The target is the ribosome assembly RNA-binding protein YhbY, from Gammaproteobacteria.

Target sequence: MELSERQKRYLRALGHRLQPVVRLGAAGASEAVVQELDRALAHHELLKVKVRAADRRQRDALLARLCEATGAALVLRIGHTALLYRPRPEDPRIKLPPP

Starting antibody Fv, heavy and light chains, each numbered sequentially from its first residue: VH: EVQLVESGGGLVQPGGSLRLSCAASGFTIGDYWIHWVRQAPGKGLEWVASIQHDYGVTYYADSVKGRFTISADTSKNTAYLQMNSLRAEDTAVYYCARDAKGVGIGPVMDYWGQGTLVTVSS VL: DIQMTQSPSSLSASVGDRVTITCRASQSIDDDLAWYQQKPGKAPKLLIYSASTLQSGVPSRFSGSRSGTDFTLTISSLQPEDFATYYCQQSYRISSTFGEGTKVEIK

Backbone model:
């Protein structure tokens, strides 16, 4: 999904208060990890993941695969933490500002 | 030691303005969401406004949108609530509060100031 | 808006009593509910967040629970310092709302 820079800034501000709810790395982008992330996104819409990877390239590749598999947007990536967003199709918890 | 101290309350006529201050110590104000919550005399709590200064993001309750402005000055470690076009129903004790981290996307206030009274009366 | 209906509005109890306060959300809010205590002339104090997680420094006689959209604050053995007004608050949406409060008074 496409987010404007205003919308991303808004989501980053909300995400600032969050702690990671999913840890990634040991199993990579397995079907079990994808399913766990999908359920977490359905409940939270906006969540942090903790990513254990050997380097930035591996981290970024893992995040790209997981976002593709779940339909989530990558909002922020700092160190071992990433902020992911996927709104509910109806009555989303998060009301985004206009683009 | 985390502390929040409100100031700037007082008596004002309808249509008037006041600016409330919330001086923070024991933490850096830009690292947290800061909230204003008010309580009319003998009534319950009502969320008013929130800011995350470092991200430049603010929120307002519908009852104050367009009249109140929340802001912060990180060099003074202080948040502000500019209240314009005041009405009698804005009469309340105004609290500032720090948001708890790691809880969720909605506000949870783990530290509160002692409040400052705003009275709007002719 | 998510409305929080709190009951009872007041109650009288004796030291040592088990006290139960309820809060009902107008829609599902998951576990995103906090409880606050407020004594006269003082600011509110966070007791419980995420429905059942006790804030640091809060006595273990306080507990919270959830059944669907019904949330309960329990004080297992009321102490003299527990006479106060208690508020629930939904933290599910950014535009947060509070219950009307429950005043706990000495009998």
């Amino acid at each position: 999904m496409e987010l404007s820079e205003r919308q991303k800034r808004y989501l980053r501000a909300l995400g600032h208060r969050l702690q990671p709810v999913v840890r990634l790395g040991a199993a990579g982008a397995s079907e079990a990890v994808v399913q766990e992330l999908d359920r977490a996104l359905a409940h939270h819409e906006l969540l942090k993941v903790k990513v254990r990877a050997a380097d930035r390239r591996q981290r970024d590749a893992l995040l790209a695969r997981l976002c593709e598999a779940t339909g989530a947007a990558l909002v922020l990536r700092i160190g071992h933490t990433a902020l992911l967003y996927r709104p509910r199709p109806e009555d989303p918890r998060i009301k985004l500002p206009p683009p | 030691e985390v502390q929040l101290v409100e100031s700037g309350g007082g008596l004002v006529q309808p249509g008037g303005s006041l600016r409330l201050s919330c001086a923070a110590s024991g933490f850096t104000i830009g690292d947290y969401w800061i909230h204003w919550v008010r309580q009319a005399p003998g009534k319950g709590l009502e969320w008013v406004a929130s800011i995350q200064h470092d991200y430049g993001v603010t929120y307002y309750a519908d009852s104050v949108k367009g009249r109140f402005t929340i802001s912060a000055d990180t060099s003074k470690n202080t948040a502000y609530l500019q209240m314009n076009s005041l009405r009698a129903e804005d009469t309340a004790v105004y609290y500032c509060a720090r948001d708890a981290k790691g809880v969720g996307i909605g506000p949870v206030m783990d530290y509160w100031g002692q409040g400052t009274l705003v009275t709007v009366s002719s | 808006d998510i409305q929080m209906t709190q009951s009872p509005s007041s109650l009288s109890a004796s030291v040592g009593d088990r006290v139960t306060i309820t809060c009902r959300a107008s829609q599902s809010i998951d576990d995103d509910l906090a409880w606050y205590q407020q004594k006269p002339g003082k600011a509110p104090k966070l007791l419980i967040y995420s429905a059942s997680t006790l804030q640091s420094g809060v006595p273990s006689r306080f507990s919270g629970s959830r059944s669907g959209t019904d949330f309960t604050l329990t004080i297992s053995s009321l102490q003299p310092e527990d006479f106060a007004t208690y508020y629930c608050q939904q933290s599910y949406r950014i535009s947060s709302t509070f219950g009307e409060g429950t005043k706990v008074e000495i009998k």

Every structure and every effect on binding described here is computed, inferred from how a structure prediction model judged the interface, and none of it has been measured.

## Heavy V57L

The first variant changes V57 in CDR-H2 of the heavy chain to leucine. In the starting design, this valine sits against R9, Y10 and A13 on one of the target's helices. By prediction, the mutation seems to hurt binding, so V57 stays. The model no longer places the residue with confidence, so there are no new contacts to read. Leucine is as greasy as valine but larger, and the likeliest problem is fitting that extra bulk against the helix.

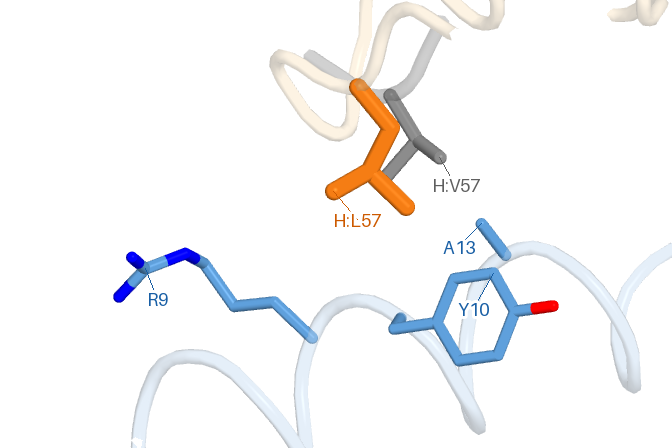
Heavy V57L, with the old side chain in gray, the new one in orange and target residues R9, Y10 and A13 in blue. The close-ups each come from a single predicted structure, whose polar contacts are dashed; the text follows the consensus of the predictions, so the two can differ.

## Heavy D31N

D31 lies in CDR-H1 of the heavy chain, where its backbone hydrogen-bonds to the target's H16. The mutation to asparagine keeps the size and removes the negative charge. Predicted binding of the target remains comparable, and the starting design is still the best design so far. N31 makes the same backbone hydrogen bond. Because the side chain is not what makes this contact, losing its charge probably costs little.

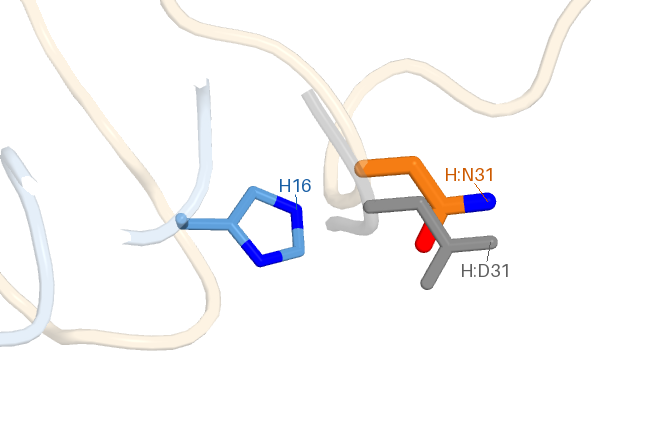
Heavy D31N beside target residue H16.

## Heavy G56D

G56, in CDR-H2 of the heavy chain, is at the edge of the interface and only grazes the target's R9. Here is what aspartate does at this position, according to the model: it keeps affinity about unchanged. The mutation is not carried forward. D56 grazes R9 just as lightly. An acid near an arginine could in principle form a salt bridge, but none appears in the predicted complex, which probably explains the lack of gain.

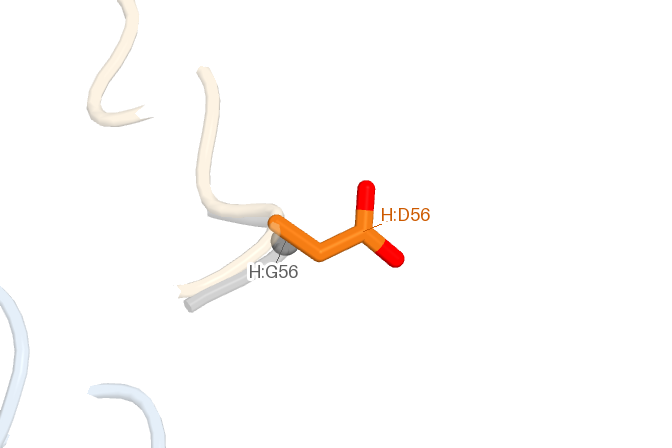
Heavy G56D, where no target residue is close enough to be drawn.

## Heavy Y59M

Y59, also in CDR-H2 of the heavy chain, stacks against the target's Y10. This variant replaces it with methionine. Toward the target, it is predicted to be the stronger binder, and M59 joins the best design so far. The methionine still covers Y10 and now reaches L14 as well. A flexible, nonpolar side chain plausibly suits this greasy spot better than a rigid ring with a hydroxyl. Elsewhere, light D30 gains a hydrogen bond to the target's H43, while heavy I105 gives up its contact with L18.

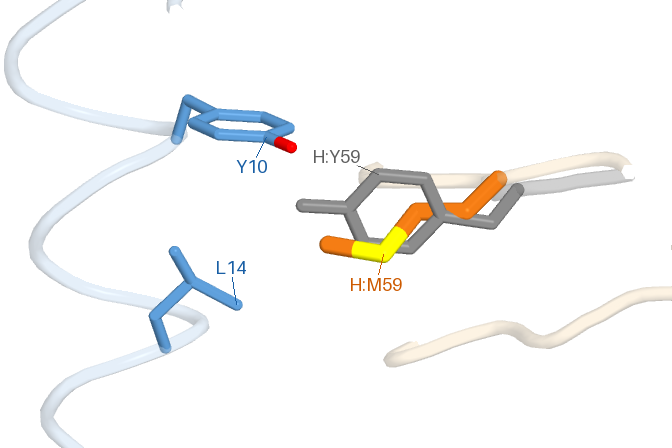
Heavy Y59M beside target residues Y10 and L14.

## Heavy V57E with heavy M59Y

Two heavy-chain mutations come together here. V57, against R9, Y10 and A13, becomes glutamate, and M59, against Y10 and L14, goes back to tyrosine. If the binder undergoes both, its complex with the target is expected to form far less readily. The best design so far keeps V57 and M59. Neither new residue is placed with confidence. Restoring Y59 gives up a change that had looked favorable, and E57 probably adds a cost of its own by putting a charge where a nonpolar side chain had packed, but the pair cannot be split cleanly.

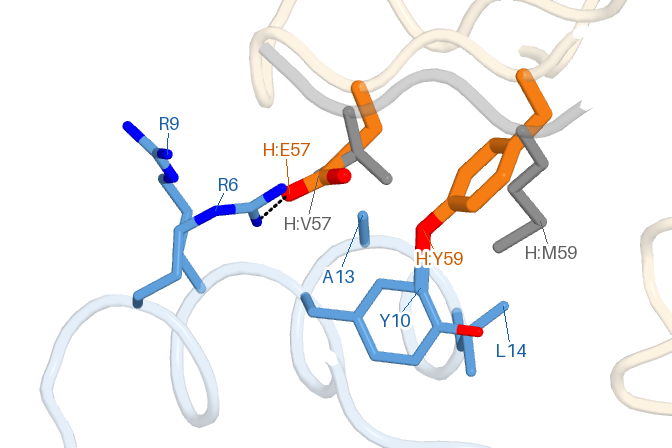
Heavy V57E and M59Y, with target residues R6, R9, Y10, A13 and L14.

## Heavy G102T with light D30G

This variant changes both chains. Heavy G102, in CDR-H3, pairs backbone to backbone with the target's R17, and it becomes threonine. Light D30, in CDR-L1, holds H43 through a hydrogen bond and packing and forms a salt bridge with the target's R93; it becomes glycine. The predicted verdict is a gain, and both mutations are carried forward. T102 keeps the backbone pairing, extends it to Q19 and adds a side-chain hydrogen bond to R17. Neighboring A100, K101 and V103 also pick up contacts with R17 or Q19, though I105 loses its backbone bond to R17. G30 barely meets H43. The threonine's added polar contact probably helps, but nothing here isolates it from the loss of D30.

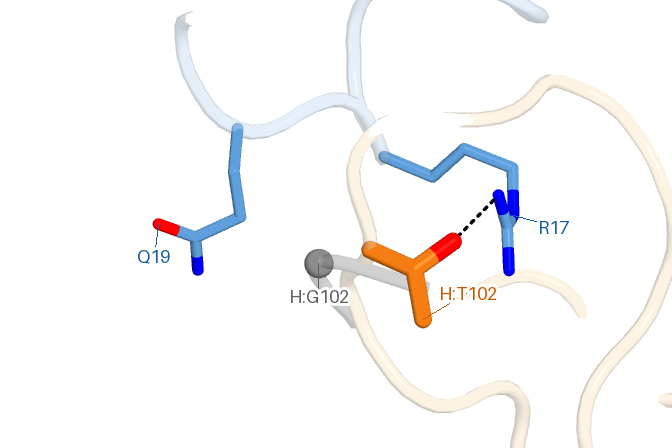
Heavy G102T beside target residues R17 and Q19.

## Heavy I105V

I105, near the tip of CDR-H3 in the heavy chain, now packs on the target's L46, R93 and I94. The mutation to valine trims one carbon from the side chain. It seems to help binding, as the model sees it, and V105 is carried forward. The valine keeps L46 and I94 but drops the packing on R93. Fewer contacts would not normally suggest a gain, so the contacts alone do not explain this one; a slightly easier fit for the smaller side chain is possible.

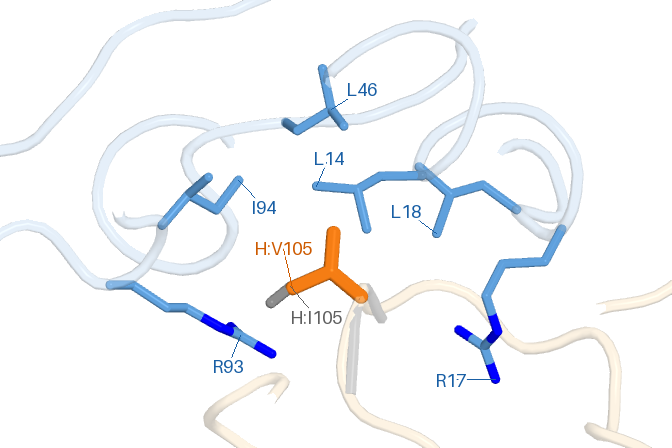
Heavy I105V, with target residues L14, R17, L18, L46, R93 and I94.

## Light I94L

I94 in CDR-L3 of the light chain packs on the target's L14. Leucine has the same number of atoms but branches at a different point. Predicted binding of the target by this variant deteriorates, so the light chain keeps I94. L94 still packs on L14, and the list of contacts is unchanged. The difference may lie in how the two shapes fill the same space, but the contacts do not show it.

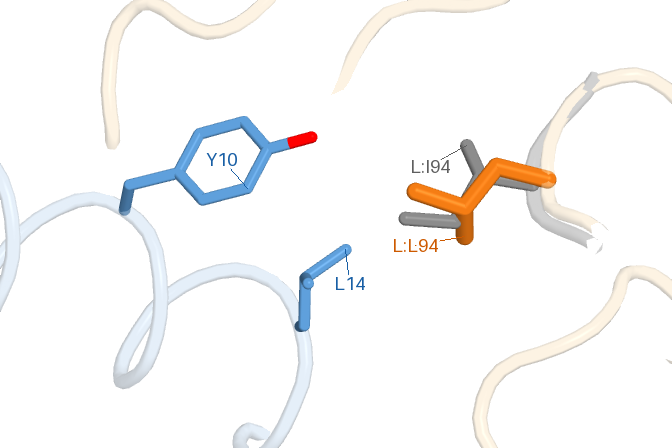
Light I94L beside target residues Y10 and L14.

## Heavy G104F

G104 sits in CDR-H3 of the heavy chain, and its backbone hydrogen-bonds to the target's R17. Phenylalanine puts a large aromatic ring where there was no side chain at all. Here is what the model expects of it: it lowers affinity, and by a large margin. G104 stays. F104 has no confident placement, so no new contacts can be described. The likely reason is size, with little room for a ring where the loop lies close to the target.

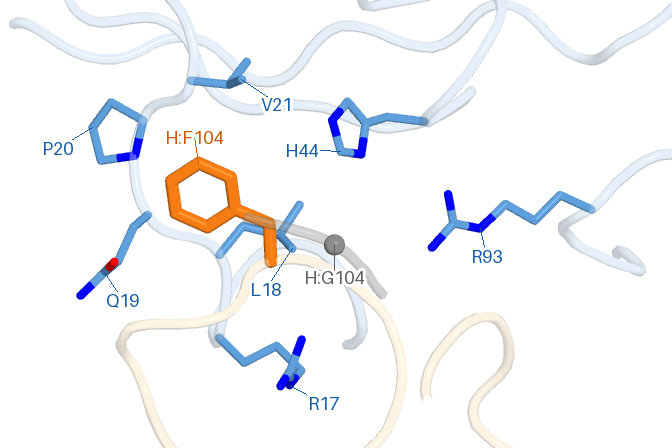
Heavy G104F laid onto the earlier design's pose, with target residues R17, L18, Q19, P20, V21, H44 and R93.

## Heavy T102H

T102 in the heavy chain, carried in the best design so far, bonds to the target's R17 through its side chain and pairs with Q19 through its backbone. This variant makes it histidine. Toward the target, it is modelled as the weaker binder, and T102 stays. H102 keeps the pairing with Q19 but packs on R17 instead of hydrogen-bonding to it. V105 gains a backbone bond to R17, while W33 loses its packing there. Trading a small hydroxyl side chain for a bulkier ring probably disturbs how R17 is held.

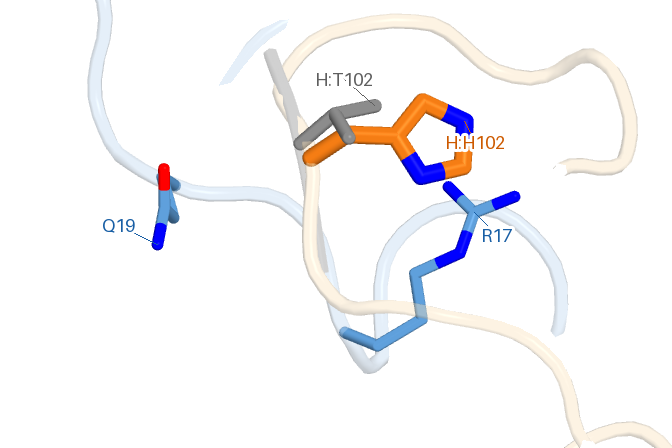
Heavy T102H beside target residues R17 and Q19.

## Heavy G104W

G104 in the heavy chain, with its backbone bond to the target's R17, is changed again, this time to tryptophan, the largest side chain. If the binder undergoes this mutation, its complex with the target is predicted to form far less readily. Glycine is retained. As with phenylalanine, the model finds no confident placement for the new residue. Bulk is again the simplest explanation.

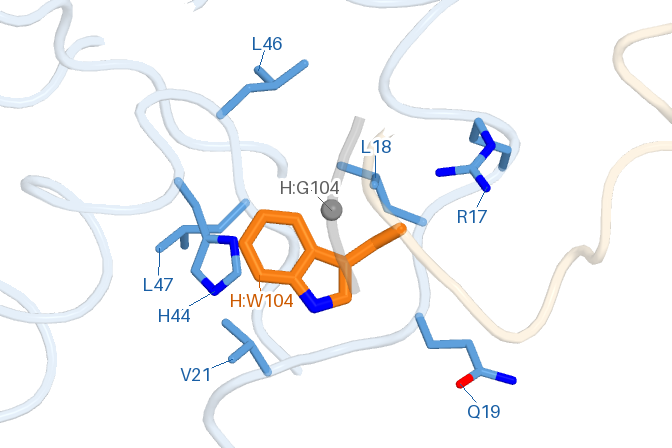
Heavy G104W laid onto the earlier design's pose, with target residues R17, L18, Q19, V21, H44, L46 and L47.

## Light Y92R

Y92, in CDR-L3 of the light chain, does several jobs at once. It packs on the target's H43 and R93, its side chain hydrogen-bonds to R88, and its backbone bonds to R93. Here it becomes arginine. The computed verdict is a loss, and Y92 stays. R92 still lies along the target's R93, but it brings a positive charge close to both R88 and R93. Repulsion between like charges is the likely cause, along with the loss of the tyrosine's hydrogen bonds. Light D32 also lets go of H43.

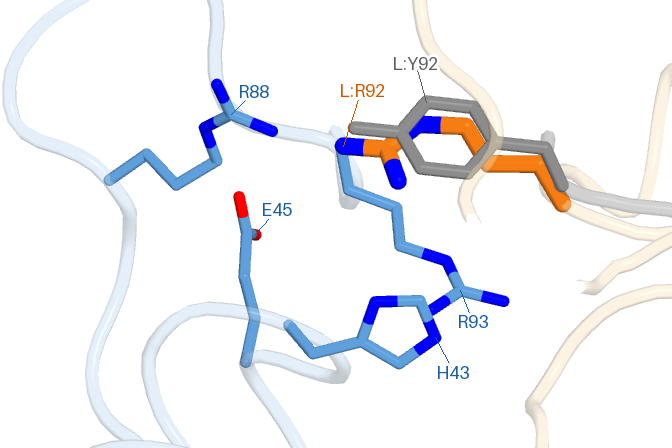
Light Y92R, with target residues H43, E45, R88 and R93.

## Light Y92L

The same light-chain tyrosine, with its contacts to H43, R88 and R93 of the target, is now replaced by leucine, which is neutral and nonpolar. The mutation seems to hurt binding badly, by the model's estimate, and Y92 stays. L92 keeps only some packing on the target's R93. Leucine has neither an aromatic ring nor a polar group, which probably leaves H43 and R88 unsatisfied. Nearby, light D32 loses its contacts with H43 and R93, and light R93 loses its bond to the backbone of P92. On the heavy chain, V103 and V105 gain contacts with H44 and R17.

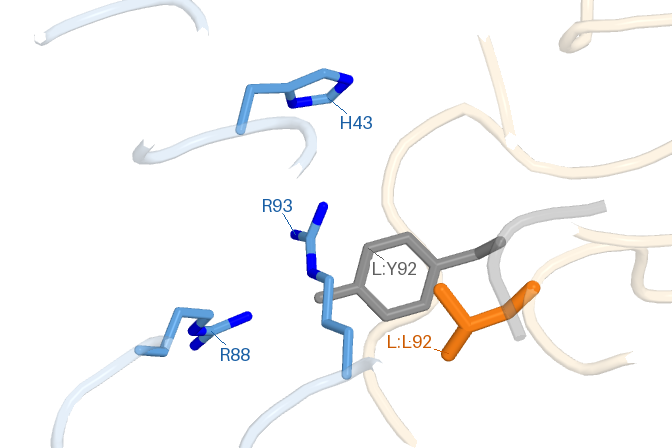
Light Y92L beside target residues H43, R88 and R93.

## Heavy G104W with light R93K

Tryptophan returns at heavy G104, whose backbone bonds to the target's R17. Alongside it, light R93 in CDR-L3 becomes lysine. That arginine forms a salt bridge with the target's D91 and bonds to the backbone of P92, though it also sits near the positive K95. Predicted binding deteriorates sharply, and neither mutation is kept. The model is unsure where either new side chain goes. G104W alone already gave a large predicted loss, so this pair says little about lysine at position 93.

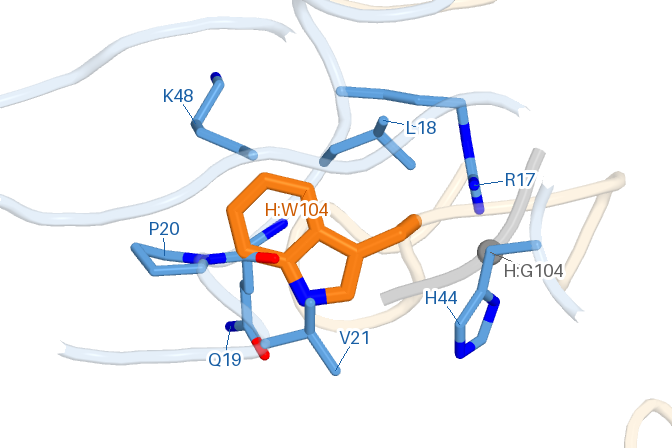
Heavy G104W laid onto the earlier design's pose, with target residues R17, L18, Q19, P20, V21, H44 and K48.

## Heavy G104W with heavy V105I

Two neighbors in CDR-H3 of the heavy chain change together. G104, bonded through its backbone to the target's R17, becomes tryptophan, and V105, packed on L46 and I94, returns to isoleucine. Here is what the pair is expected to do: it lowers affinity by a wide margin. G104 and V105 stay. Neither new residue has a confident placement. The tryptophan's bulk is again the probable main problem, and any share due to isoleucine cannot be separated.

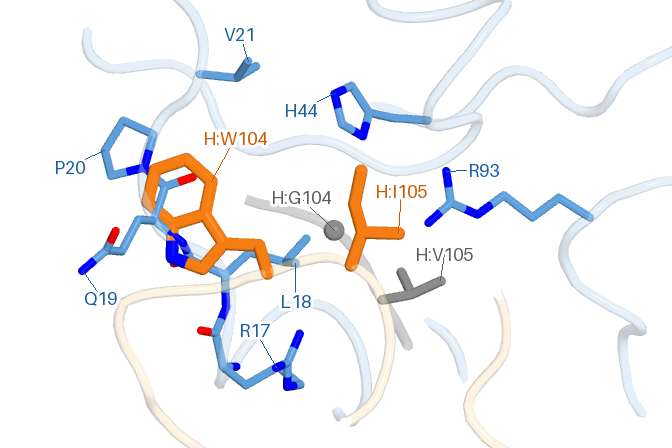
Heavy G104W and V105I laid onto the earlier design's pose, with target residues R17, L18, Q19, P20, V21, H44 and R93.

## Heavy V105N with light Y92P

The last variant changes heavy V105, which packs on the target's L46 and I94, to asparagine, and light Y92, which contacts H43, R88 and R93, to proline. Toward the target, it is predicted to be much the weaker binder, and both mutations are dropped. N105 hydrogen-bonds to the backbone of H44 and L46 and packs on L18, while P92 has no steady contact with the target. Light R93 also loses its salt bridge with D91. Losing the tyrosine probably matters a good deal, since its other replacements also looked unfavorable, but the asparagine's share remains unknown.

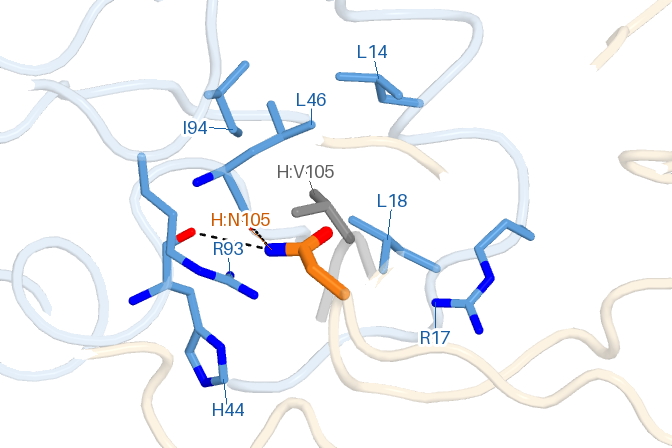
Heavy V105N, with target residues L14, R17, L18, H44, L46, R93 and I94.

## The final design

The overall best is the variant that introduced heavy I105V. It carries heavy Y59M, G102T and I105V with light D30G, and it is predicted to bind far better than the starting design, through an interface modelled with moderate confidence.

Final design: VH: EVQLVESGGGLVQPGGSLRLSCAASGFTIGDYWIHWVRQAPGKGLEWVASIQHDYGVTMYADSVKGRFTISADTSKNTAYLQMNSLRAEDTAVYYCARDAKTVGVGPVMDYWGQGTLVTVSS VL: DIQMTQSPSSLSASVGDRVTITCRASQSIGDDLAWYQQKPGKAPKLLIYSASTLQSGVPSRFSGSRSGTDFTLTISSLQPEDFATYYCQQSYRISSTFGEGTKVEIK

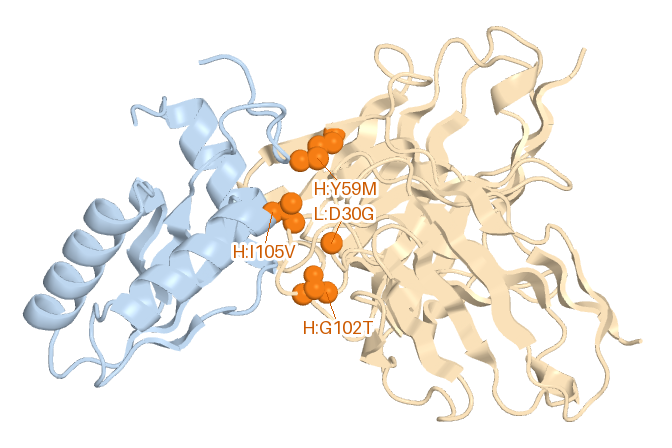
The whole final complex, with the target in pale blue, the binder in pale orange and the side chains that differ from the start as orange spheres.

## What this target favors in a binder

The predictions favor a heavy chain that covers the target's helix around Y10, A13 and L14 with nonpolar side chains of the right size. Valine at 57 looks better than leucine, and methionine at 59 better than tyrosine. R17 is the hub for CDR-H3. D99 forms a salt bridge with it, threonine at 102 looks better there than histidine, and G104 should stay glycine, since every variant with a large aromatic there was predicted to be far worse. At 105, a small nonpolar valine suits L46 and I94; asparagine was tried only alongside another mutation, so its own effect is open.

On the light chain, Y92 appears to be the key residue, combining an aromatic ring with hydrogen bonding near H43, R88 and R93. Arginine, leucine and, in a paired variant, proline all looked worse. This stretch of the target is rich in positive charge, so it favors acids such as D32 and argues against adding another positive side chain at 92. Light R93 is the exception, because it faces the target's D91. Light I94 is preferred over leucine against L14. Glycine at light 30 is tolerated alongside heavy T102, but its own effect was never isolated. Positions 31 and 56 of the heavy chain seem forgiving of the single changes tried there.